The binder here covers a mostly greasy face of its target, formed by several helices and edged on one side by a polar loop. The target is a PadR-type transcription regulator N-terminal domain from Cyclobacteriaceae; proteins of this family typically bind DNA and control transcription. The binder is a minibinder of 63 residues.

Target sequence: MKINLQHIEAGIRYFLTEGNEELTPGEKFVLILTSRLLEQQQVISKQEVCDNNQAREATTYGFLKSLENKGFISSNRSNQYYSKSFVSLTEKGLLFKSRLSKYISDTGRNTI

Starting binder sequence: MSIEEVKKILQKQLNDAVRILHSTMDEFREENGGKFTDEDNKILDVLEEPIQILMGILMLMDQ

Computed backbone of the complex, before any changes:
């Protein structure tokens, strides 16, 4: 029971923190979604990120553009894949992922 | 309450929020001939914010 409350609180705090986080909740979610998809596939497109989100496509593309502008992802075009825009994590994006994994690991060590 | 029971509650809240978003979008399309006004888009932005947070929390809980 106590573990459940701590995990919920940690998740809420992470997404709603106003401190030194550079990203809005939507940007955080889309970055995490992109990172998860890249763990499952070597190459993903912006459209594939949109297809895996429950928000409007325009909203998801807006978050992807913002993440690229802020330096968390990069996009590249390839004629091999029908001129699709593909996404990858930058060094800054990988650092965000590492910090997130540590945040969750530290929270998950709280015992009952 | 177990972590699994909390996940089920959050999943239900997410499903309800998505239903409200889609119902609201359908209403706005009917009023405007299939288009969203600037005011409509602002309301839809507000409805999408809790969806993004809930999806994020559920994704973190599955790690």
């Amino acid at each position: 029971m106590k573990i459940n409350l701590q995990h919920i609180e940690a998740g809420i705090r992470y997404f709603l923190t106003e401190g030194n986080e550079e990203l809005t909740p939507g940007e955080k979610f889309v970055l995490i979604l992109t990172s998860r998809l890249l763990e499952q596939q070597q190459v993903i497109s912006k459209q594939e990120v949109c297809d895996n989100n429950q928000a409007r496509e325009a909203t998801t593309y807006g978050f992807l553009k913002s993440l690229e502008n802020k330096g968390f992802i990069s996009s590249n075009r390839s004629n091999q894949y029908y001129s699709k825009s593909f996404v990858s994590l930058t060094e800054k994006g990988l650092l965000f992922k590492s910090r997130l994994s540590k945040y969750i690991s530290d929270t998950g060590r709280n015992t009952i | 309450m177990s972590i699994e029971e909390v996940k089920k509650i959050l999943q239900k809240q997410l499903n309800d929020a998505v239903r409200i978003l889609h119902s609201t979008m359908d209403e706005f399309r009917e009023e405007n001939g299939g288009k969203f006004t600037d005011e409509d888009n602002k309301i839809l932005d507000v409805l999408e914010e809790p969806i993004q947070i809930l999806m994020g929390i559920l994704m973190l809980m599955d790690q």

On the target, the greasy part of the surface includes L5, I8, I12, F15, L16, F29, I32 and L33, with L100 and I104 contributed by a helix near the far end of the chain. The polar edge is the loop N53, Q54, A55 and R56. A binder must therefore satisfy two kinds of chemistry at once.

Nothing here was measured: the structures are computed models, and every change in binding reflects how favorably a structure prediction model rated that variant's interface. For the starting design, the model did not settle on a trustworthy placement against the target, so the first parent sequence comes without a reliable list of contacts.

## Q52L with L60K

The first mutant carried two swaps in the binder's second helix. Q52L replaced a polar amide with a greasy side chain of similar size, while L60K did the reverse, trading a greasy side chain for a long, positively charged one. What Q52 and L60 touched in the parent sequence could not be said with confidence.

Predicted affinity was lower than the parent's, so neither swap was kept. The mutant had no dependable placement either, which leaves no contacts to explain the drop. Because the swaps came together, the loss cannot be assigned to one of them.

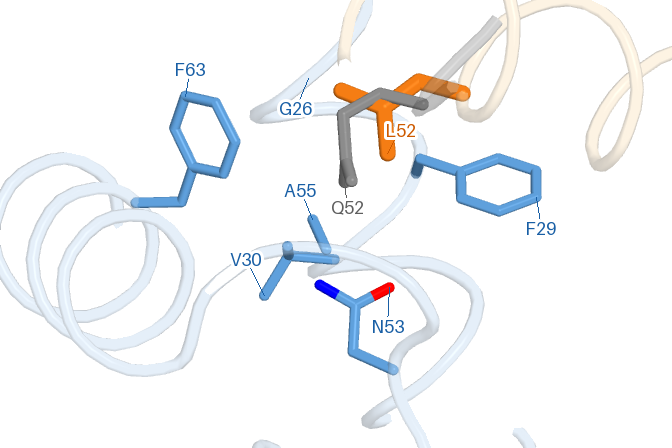
Close-up of Q52L, with the old side chain in gray, the new one in orange and target residues G26, F29, V30, N53, A55 and F63 in blue. In every panel, a dashed line is a polar contact in that particular model; the discussion ignores those that don't recur across predictions.

## E48K

E48 also sits in the second helix. The swap to lysine kept a long, flexible side chain but turned its negative charge positive. Again, the parent sequence offered no reliable contacts for this residue.

The mutant came out with lower predicted affinity, and E48 stayed. The model was still unsure where the binder sat, so no target residue can be named as the cause. The reversed charge is the obvious suspect, but only a suspect.

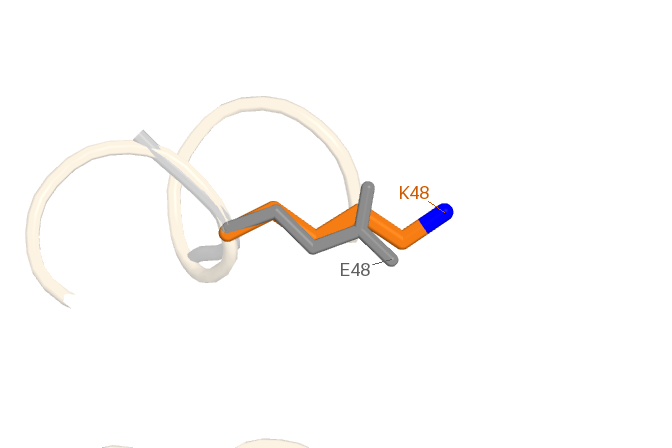
Close-up of E48K, with the old binder laid onto the new pose and no target residue close enough to be drawn.

## E48S

The same position was changed again, this time to serine. E48S removed the negative charge without adding a positive one, and shortened the side chain considerably. The old residue's contacts remained unknown.

Here too, the model predicted weaker binding than for the parent sequence, and the swap was dropped. There was no trustworthy set of new contacts. What K48 and S48 share is the loss of the negative charge, so the acid itself may matter at this position.

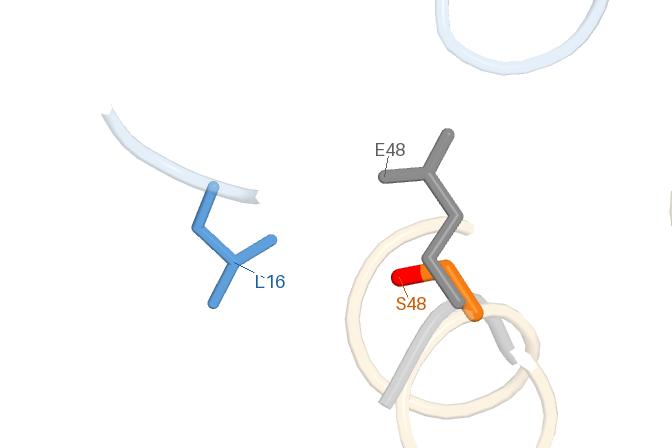
Close-up of E48S, with the old binder laid onto the new pose and target residue L16 drawn.

## M55Q

M55 lies further along the second helix. Methionine is greasy and flexible; glutamine is similar in length but ends in an amide, which can form hydrogen bonds. There was no confident view of what M55 touched.

Predicted affinity was much higher. M55Q was carried forward, and the mutant became the new parent sequence. The model now placed the binder with confidence: Q55 lay against the target's F29 and Q54, hydrogen-bonded to N53, and used its side chain to form another hydrogen bond to the backbone of Q54. The likely reason is a match in polarity, since an amide can bond to this polar loop in ways that methionine's side chain cannot.

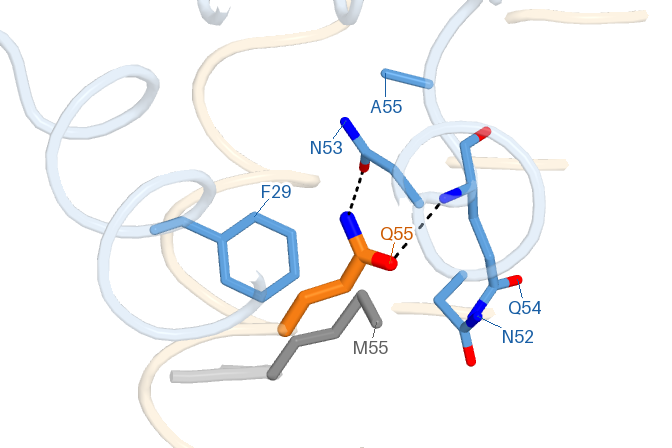
Close-up of M55Q, with target residues F29, N52, N53, Q54 and A55 drawn.

## I3V with M61A

Next came two trims, one in each helix. The binder's I3, in the first helix, rested against the target's N4, L5 and I8. M61, near the end of the second helix, rested against I8. I3V removed a little bulk, and M61A removed most of a side chain.

The double mutant had higher predicted affinity than its parent, so both swaps were kept. V3 now lay against the target's I3, N4 and L5, while A61 made only slight contact with I3 and I8. Nearby, the binder's L60 gained a contact with L100. Less bulk may have allowed a better fit, but the contacts do not prove it, and the two swaps cannot be given separate shares of the gain.

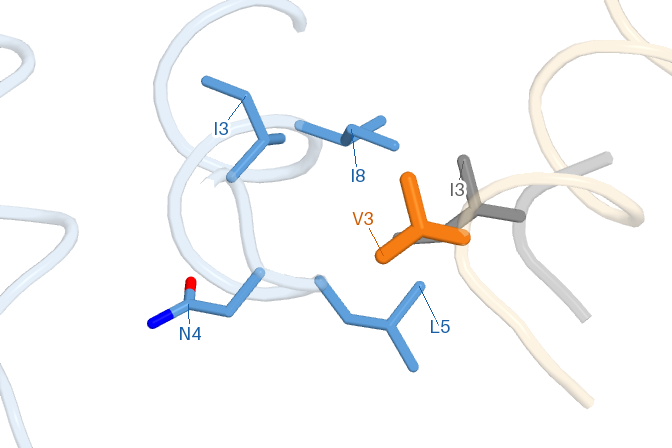
Close-up of I3V, with target residues I3, N4, L5 and I8 drawn.

## G56A with M59Y

Both of these swaps added bulk or changed shape on the second helix. G56, with no side chain at all, just grazed the target's F15 and F29. M59 was much more involved: it nestled among F29, I32, L33 and R36, and its backbone hydrogen-bonded to R36. The pair put a methyl group at 56 and a large aromatic ring at 59.

This mutant's predicted affinity was much lower, and the parent sequence stood. A56 made fuller contact with F15 and F29, and Y59 kept its backbone bond to R36 but lost I32. L60 gained G11, while V6 lost I8. More contact at one position clearly did not rescue the whole. Tyrosine's rigid ring may suit this greasy spot less well than flexible methionine, though this mutant alone cannot separate the two swaps.

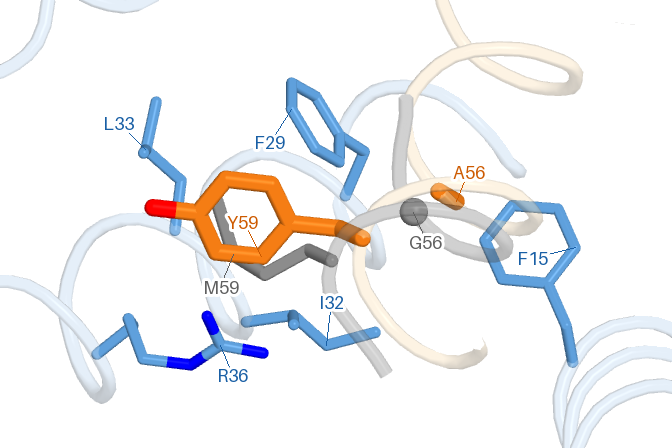
Close-up of M59Y and G56A, with target residues F15, F29, I32, L33 and R36 drawn.

## G56A

This mutant tested the glycine swap by itself. The parent sequence still had G56 grazing F15 and F29, and the only addition was one methyl group.

On its own, the swap lowered predicted affinity, though less severely than the pair had. It was not kept. A56 again sat more fully against F15 and F29, but L60 lost its contact with L100. The added bulk may disturb a close approach between the helix and the target. The comparison also suggests that M59Y did further harm when combined with G56A.

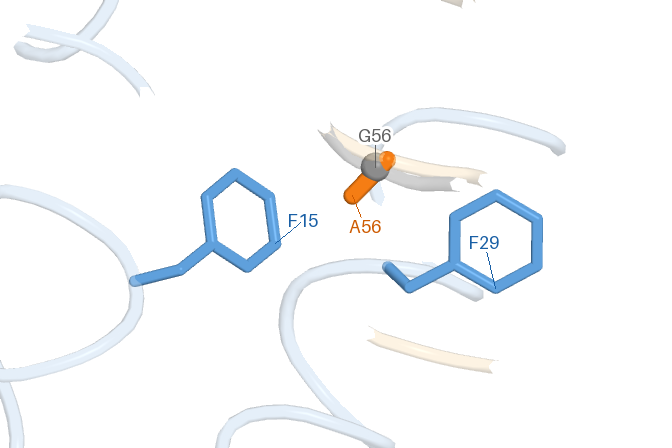
Close-up of G56A, with target residues F15 and F29 drawn.

## F36L

F36 sits in the loop between the binder's helices and had no lasting contact with the target. Leucine is still greasy, but smaller and without the aromatic ring.

Predicted affinity was essentially unchanged, and the parent sequence kept its phenylalanine. L36 made no lasting contact either. That fits a position outside the interface.

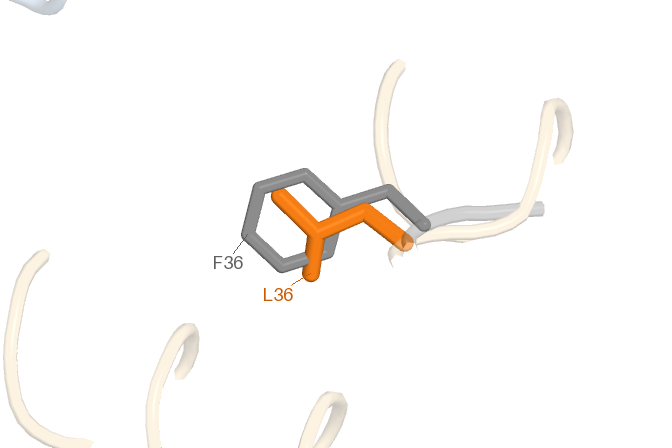
Close-up of F36L, with no target residue close enough to be drawn.

## E49P

E49, in the second helix, touched the target's P25 only lightly. The swap introduced a proline directly before the existing P50, removing a negative charge as well.

The prediction fell sharply, and the swap was rejected. P49 lost the light touch on P25, while F36 picked up a contact with R56. So small a lost contact seems a poor explanation for so large a drop. More likely, proline disturbed the helix, because it lacks the backbone N–H that helices use for hydrogen bonding.

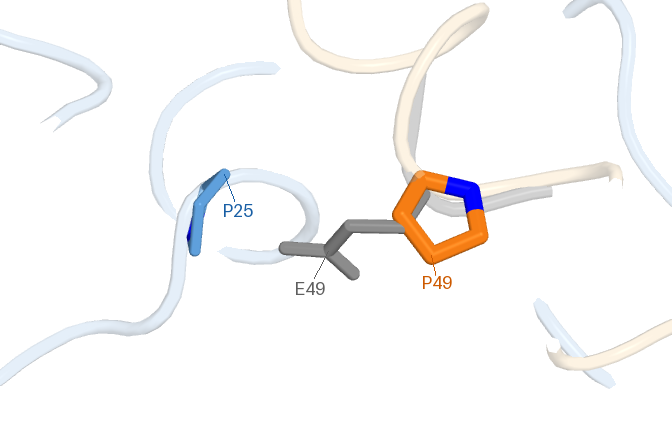
Close-up of E49P, with target residue P25 drawn.

## E30R with L60I

E30, in the first helix, had no lasting contact with the target, and E30R reversed its charge. L60, in the second helix, lay against F15, I32 and L100. L60I kept the side chain greasy and the same size, changing only its branching.

Together, the swaps left predicted affinity about where it was, and neither was adopted. R30 still touched nothing consistently. I60 kept F15 but exchanged I32 and L100 for G11, Y14 and I104. One greasy set of neighbors apparently served about as well as another.

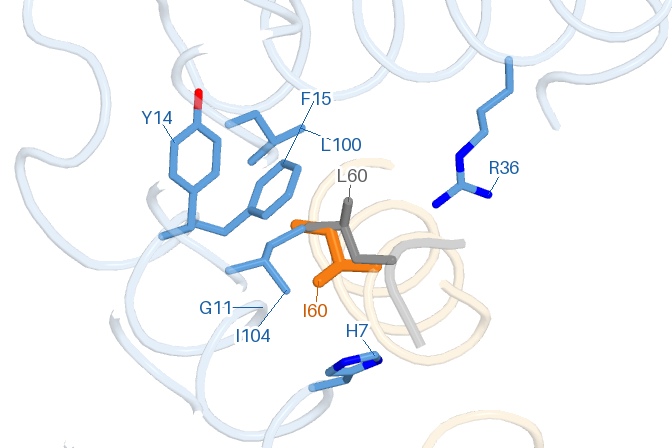
Close-up of L60I, with target residues H7, G11, Y14, F15, R36, L100 and I104 drawn.

## N41D

N41, early in the second helix, hydrogen-bonded to R56 on the target's loop. Aspartate is nearly the same size but carries a negative charge, opposite to that of the arginine.

There was no real change in predicted affinity, so N41 remained. D41 formed a salt bridge with R56 in place of the hydrogen bond. On paper that looks like an upgrade, yet the model seems to treat the two polar links as roughly equivalent here.

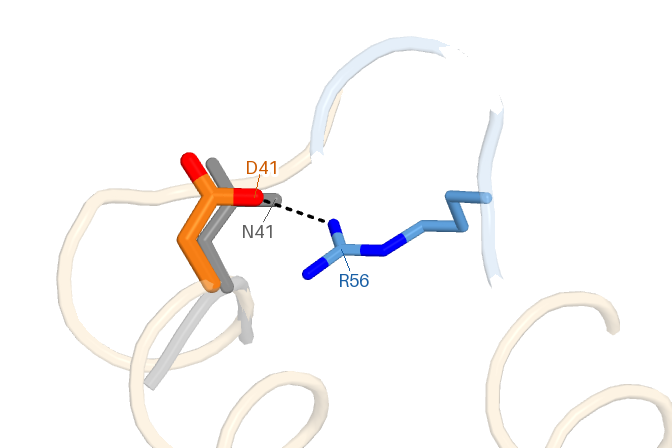
Close-up of N41D, with target residue R56 drawn.

## N41V with Q55H

Two polar contacts were altered at once. N41 had its hydrogen bond to R56, and Q55 had its contacts with F29 and Q54 plus hydrogen bonds to N53 and the Q54 backbone. Valine is greasy and cannot hydrogen-bond through its side chain; histidine is polar, but built around a ring.

The model rated this mutant much lower, and the parent sequence was retained. V41 only brushed R56, and H55 kept F29 but lost Q54 and both hydrogen bonds. The loss of polar links to the loop is a plausible cause, although the share due to each swap is unknown.

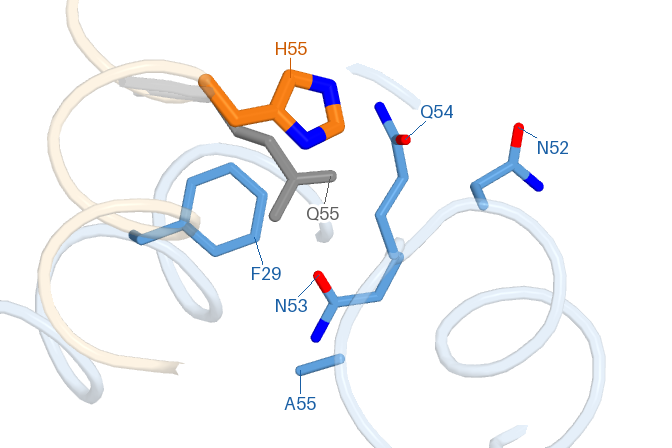
Close-up of Q55H, with target residues F29, N52, N53, Q54 and A55 drawn.

## S2T with N41D

N41D returned, now beside S2T. S2, at the start of the binder, made a slight contact with the target's L5; threonine adds one methyl group. N41 again began with its hydrogen bond to R56.

Predicted affinity held steady, and neither swap was carried forward. T2 touched L5 as lightly as before, and D41 again formed a salt bridge with R56. The result agrees with N41D alone: either polar side chain appears acceptable.

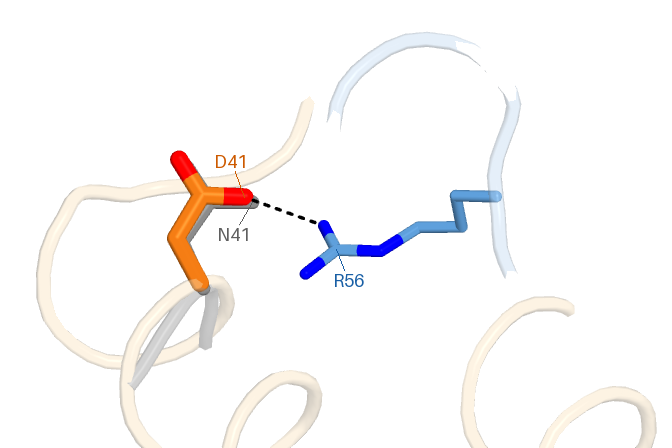
Close-up of N41D, with target residue R56 drawn.

## V3A with I57A

Both swaps cut greasy side chains down to alanine. V3 lay against the target's I3, N4 and L5, and I57, in the second helix, lay against I12.

The outcome was lower predicted affinity, and both original residues stayed. A3 and A57 still touched the same target residues as before. The likely difference is size, because alanine offers less greasy surface to bury. Which position mattered more cannot be told.

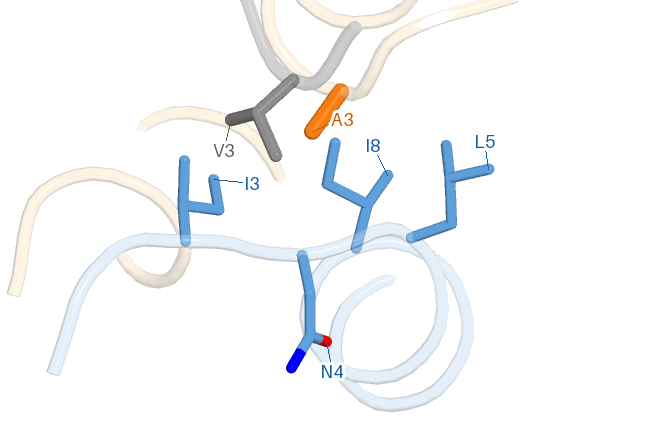
Close-up of V3A, with target residues I3, N4, L5 and I8 drawn.

## Q55Y

Q55 was still in contact with F29 and Q54, and still hydrogen-bonded to N53 and the Q54 backbone. Tyrosine can also form hydrogen bonds, but through a hydroxyl at the end of a bulky aromatic ring.

Predicted affinity dropped a long way, so glutamine stayed. The model no longer placed the binder confidently, leaving no reliable contacts for Y55. Tyrosine's bulk and stiffness probably make it a poor stand-in for the slimmer amide.

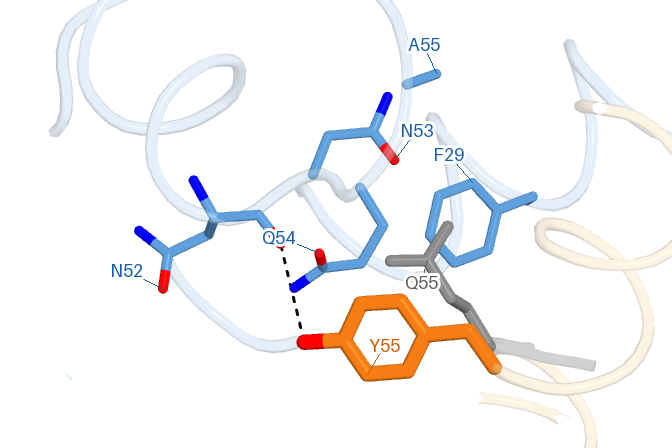
Close-up of Q55Y, with target residues F29, N52, N53, Q54 and A55 drawn.

## G56E

G56 grazed F15 and F29, both greasy and aromatic. Glutamate brought a long side chain and a negative charge to this tight spot.

A much lower predicted affinity followed, and the glycine was kept. Confidence in the binder's placement was lost too, so E56 has no contacts to report. Added size is a reasonable explanation, since even a methyl group was unfavorable here, and charge may have made matters worse.

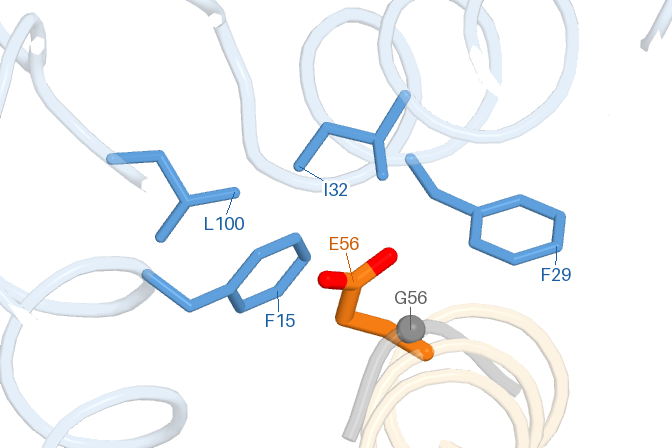
Close-up of G56E, with target residues F15, F29, I32 and L100 drawn.

## E48M with Q55W

In the parent sequence, E48 could now be seen at work: it lay against A55, R56 and T59, formed a salt bridge with R56, and hydrogen-bonded to T59 and the R56 backbone. Q55 held its usual contacts with F29, N53 and Q54. The mutant replaced the acid with greasy methionine and the amide with tryptophan, the largest side chain.

The pair was predicted to bind far more weakly, and the parent sequence was unchanged. No confident placement survived, so the new side chains' contacts are unknown. Losing the charge opposite R56 and the amide beside the loop probably both hurt, but this mutant cannot separate them.

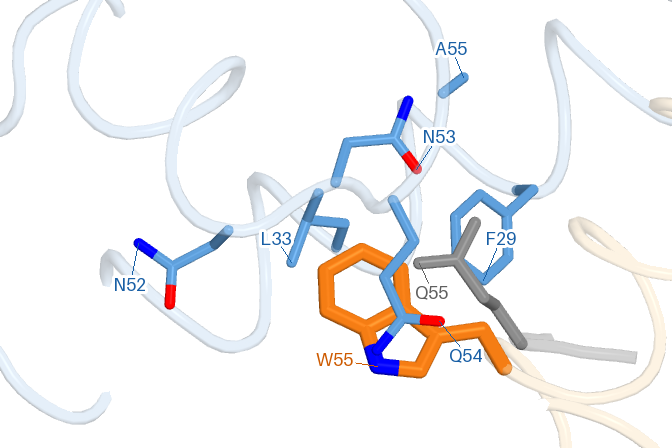
Close-up of Q55W, with target residues F29, L33, N52, N53, Q54 and A55 drawn.

## The best design

The overall best was the I3V and M61A double mutant, built on M55Q. It differs from the starting design by those three swaps, and its predicted affinity is much higher.

Final binder sequence: MSVEEVKKILQKQLNDAVRILHSTMDEFREENGGKFTDEDNKILDVLEEPIQILQGILMLADQ

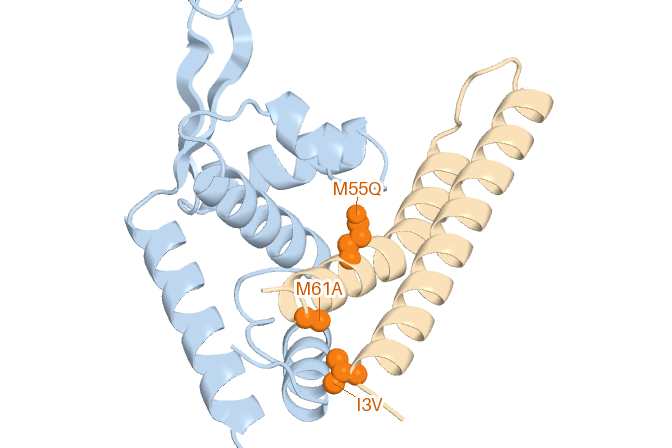
The whole final complex, with the target in pale blue, the binder in pale orange and the side chains that differ from the start shown as orange spheres.

## What this target wants from a binder

The predictions favor a second helix that is polar where it meets the loop and greasy where it meets the helices. At 55, glutamine was the best residue tried: methionine and tyrosine were worse, and histidine and tryptophan failed alongside other swaps. At 48, an acid facing R56 is favored, as lysine and serine each lowered the prediction. At 41, asparagine and aspartate served equally well, while valine appeared only in a poor pair.

On the greasy side, position 60 accepted leucine or isoleucine, and methionine at 59 looks worth keeping, with tyrosine a doubtful substitute. Position 56 favors glycine, with no side chain to crowd F15 and F29. Valine at 3 and isoleucine at 57 seem better than a pair of alanines, though their separate roles are unresolved.

What the predictions advise against is bulk at 56, aromatic rings at 55, loss of the acid at 48, and proline at 49. Position 36, away from the interface, looks freer to vary. The broader lesson is that more contact is not always better: the model favored side chains that matched their surroundings in polarity and size.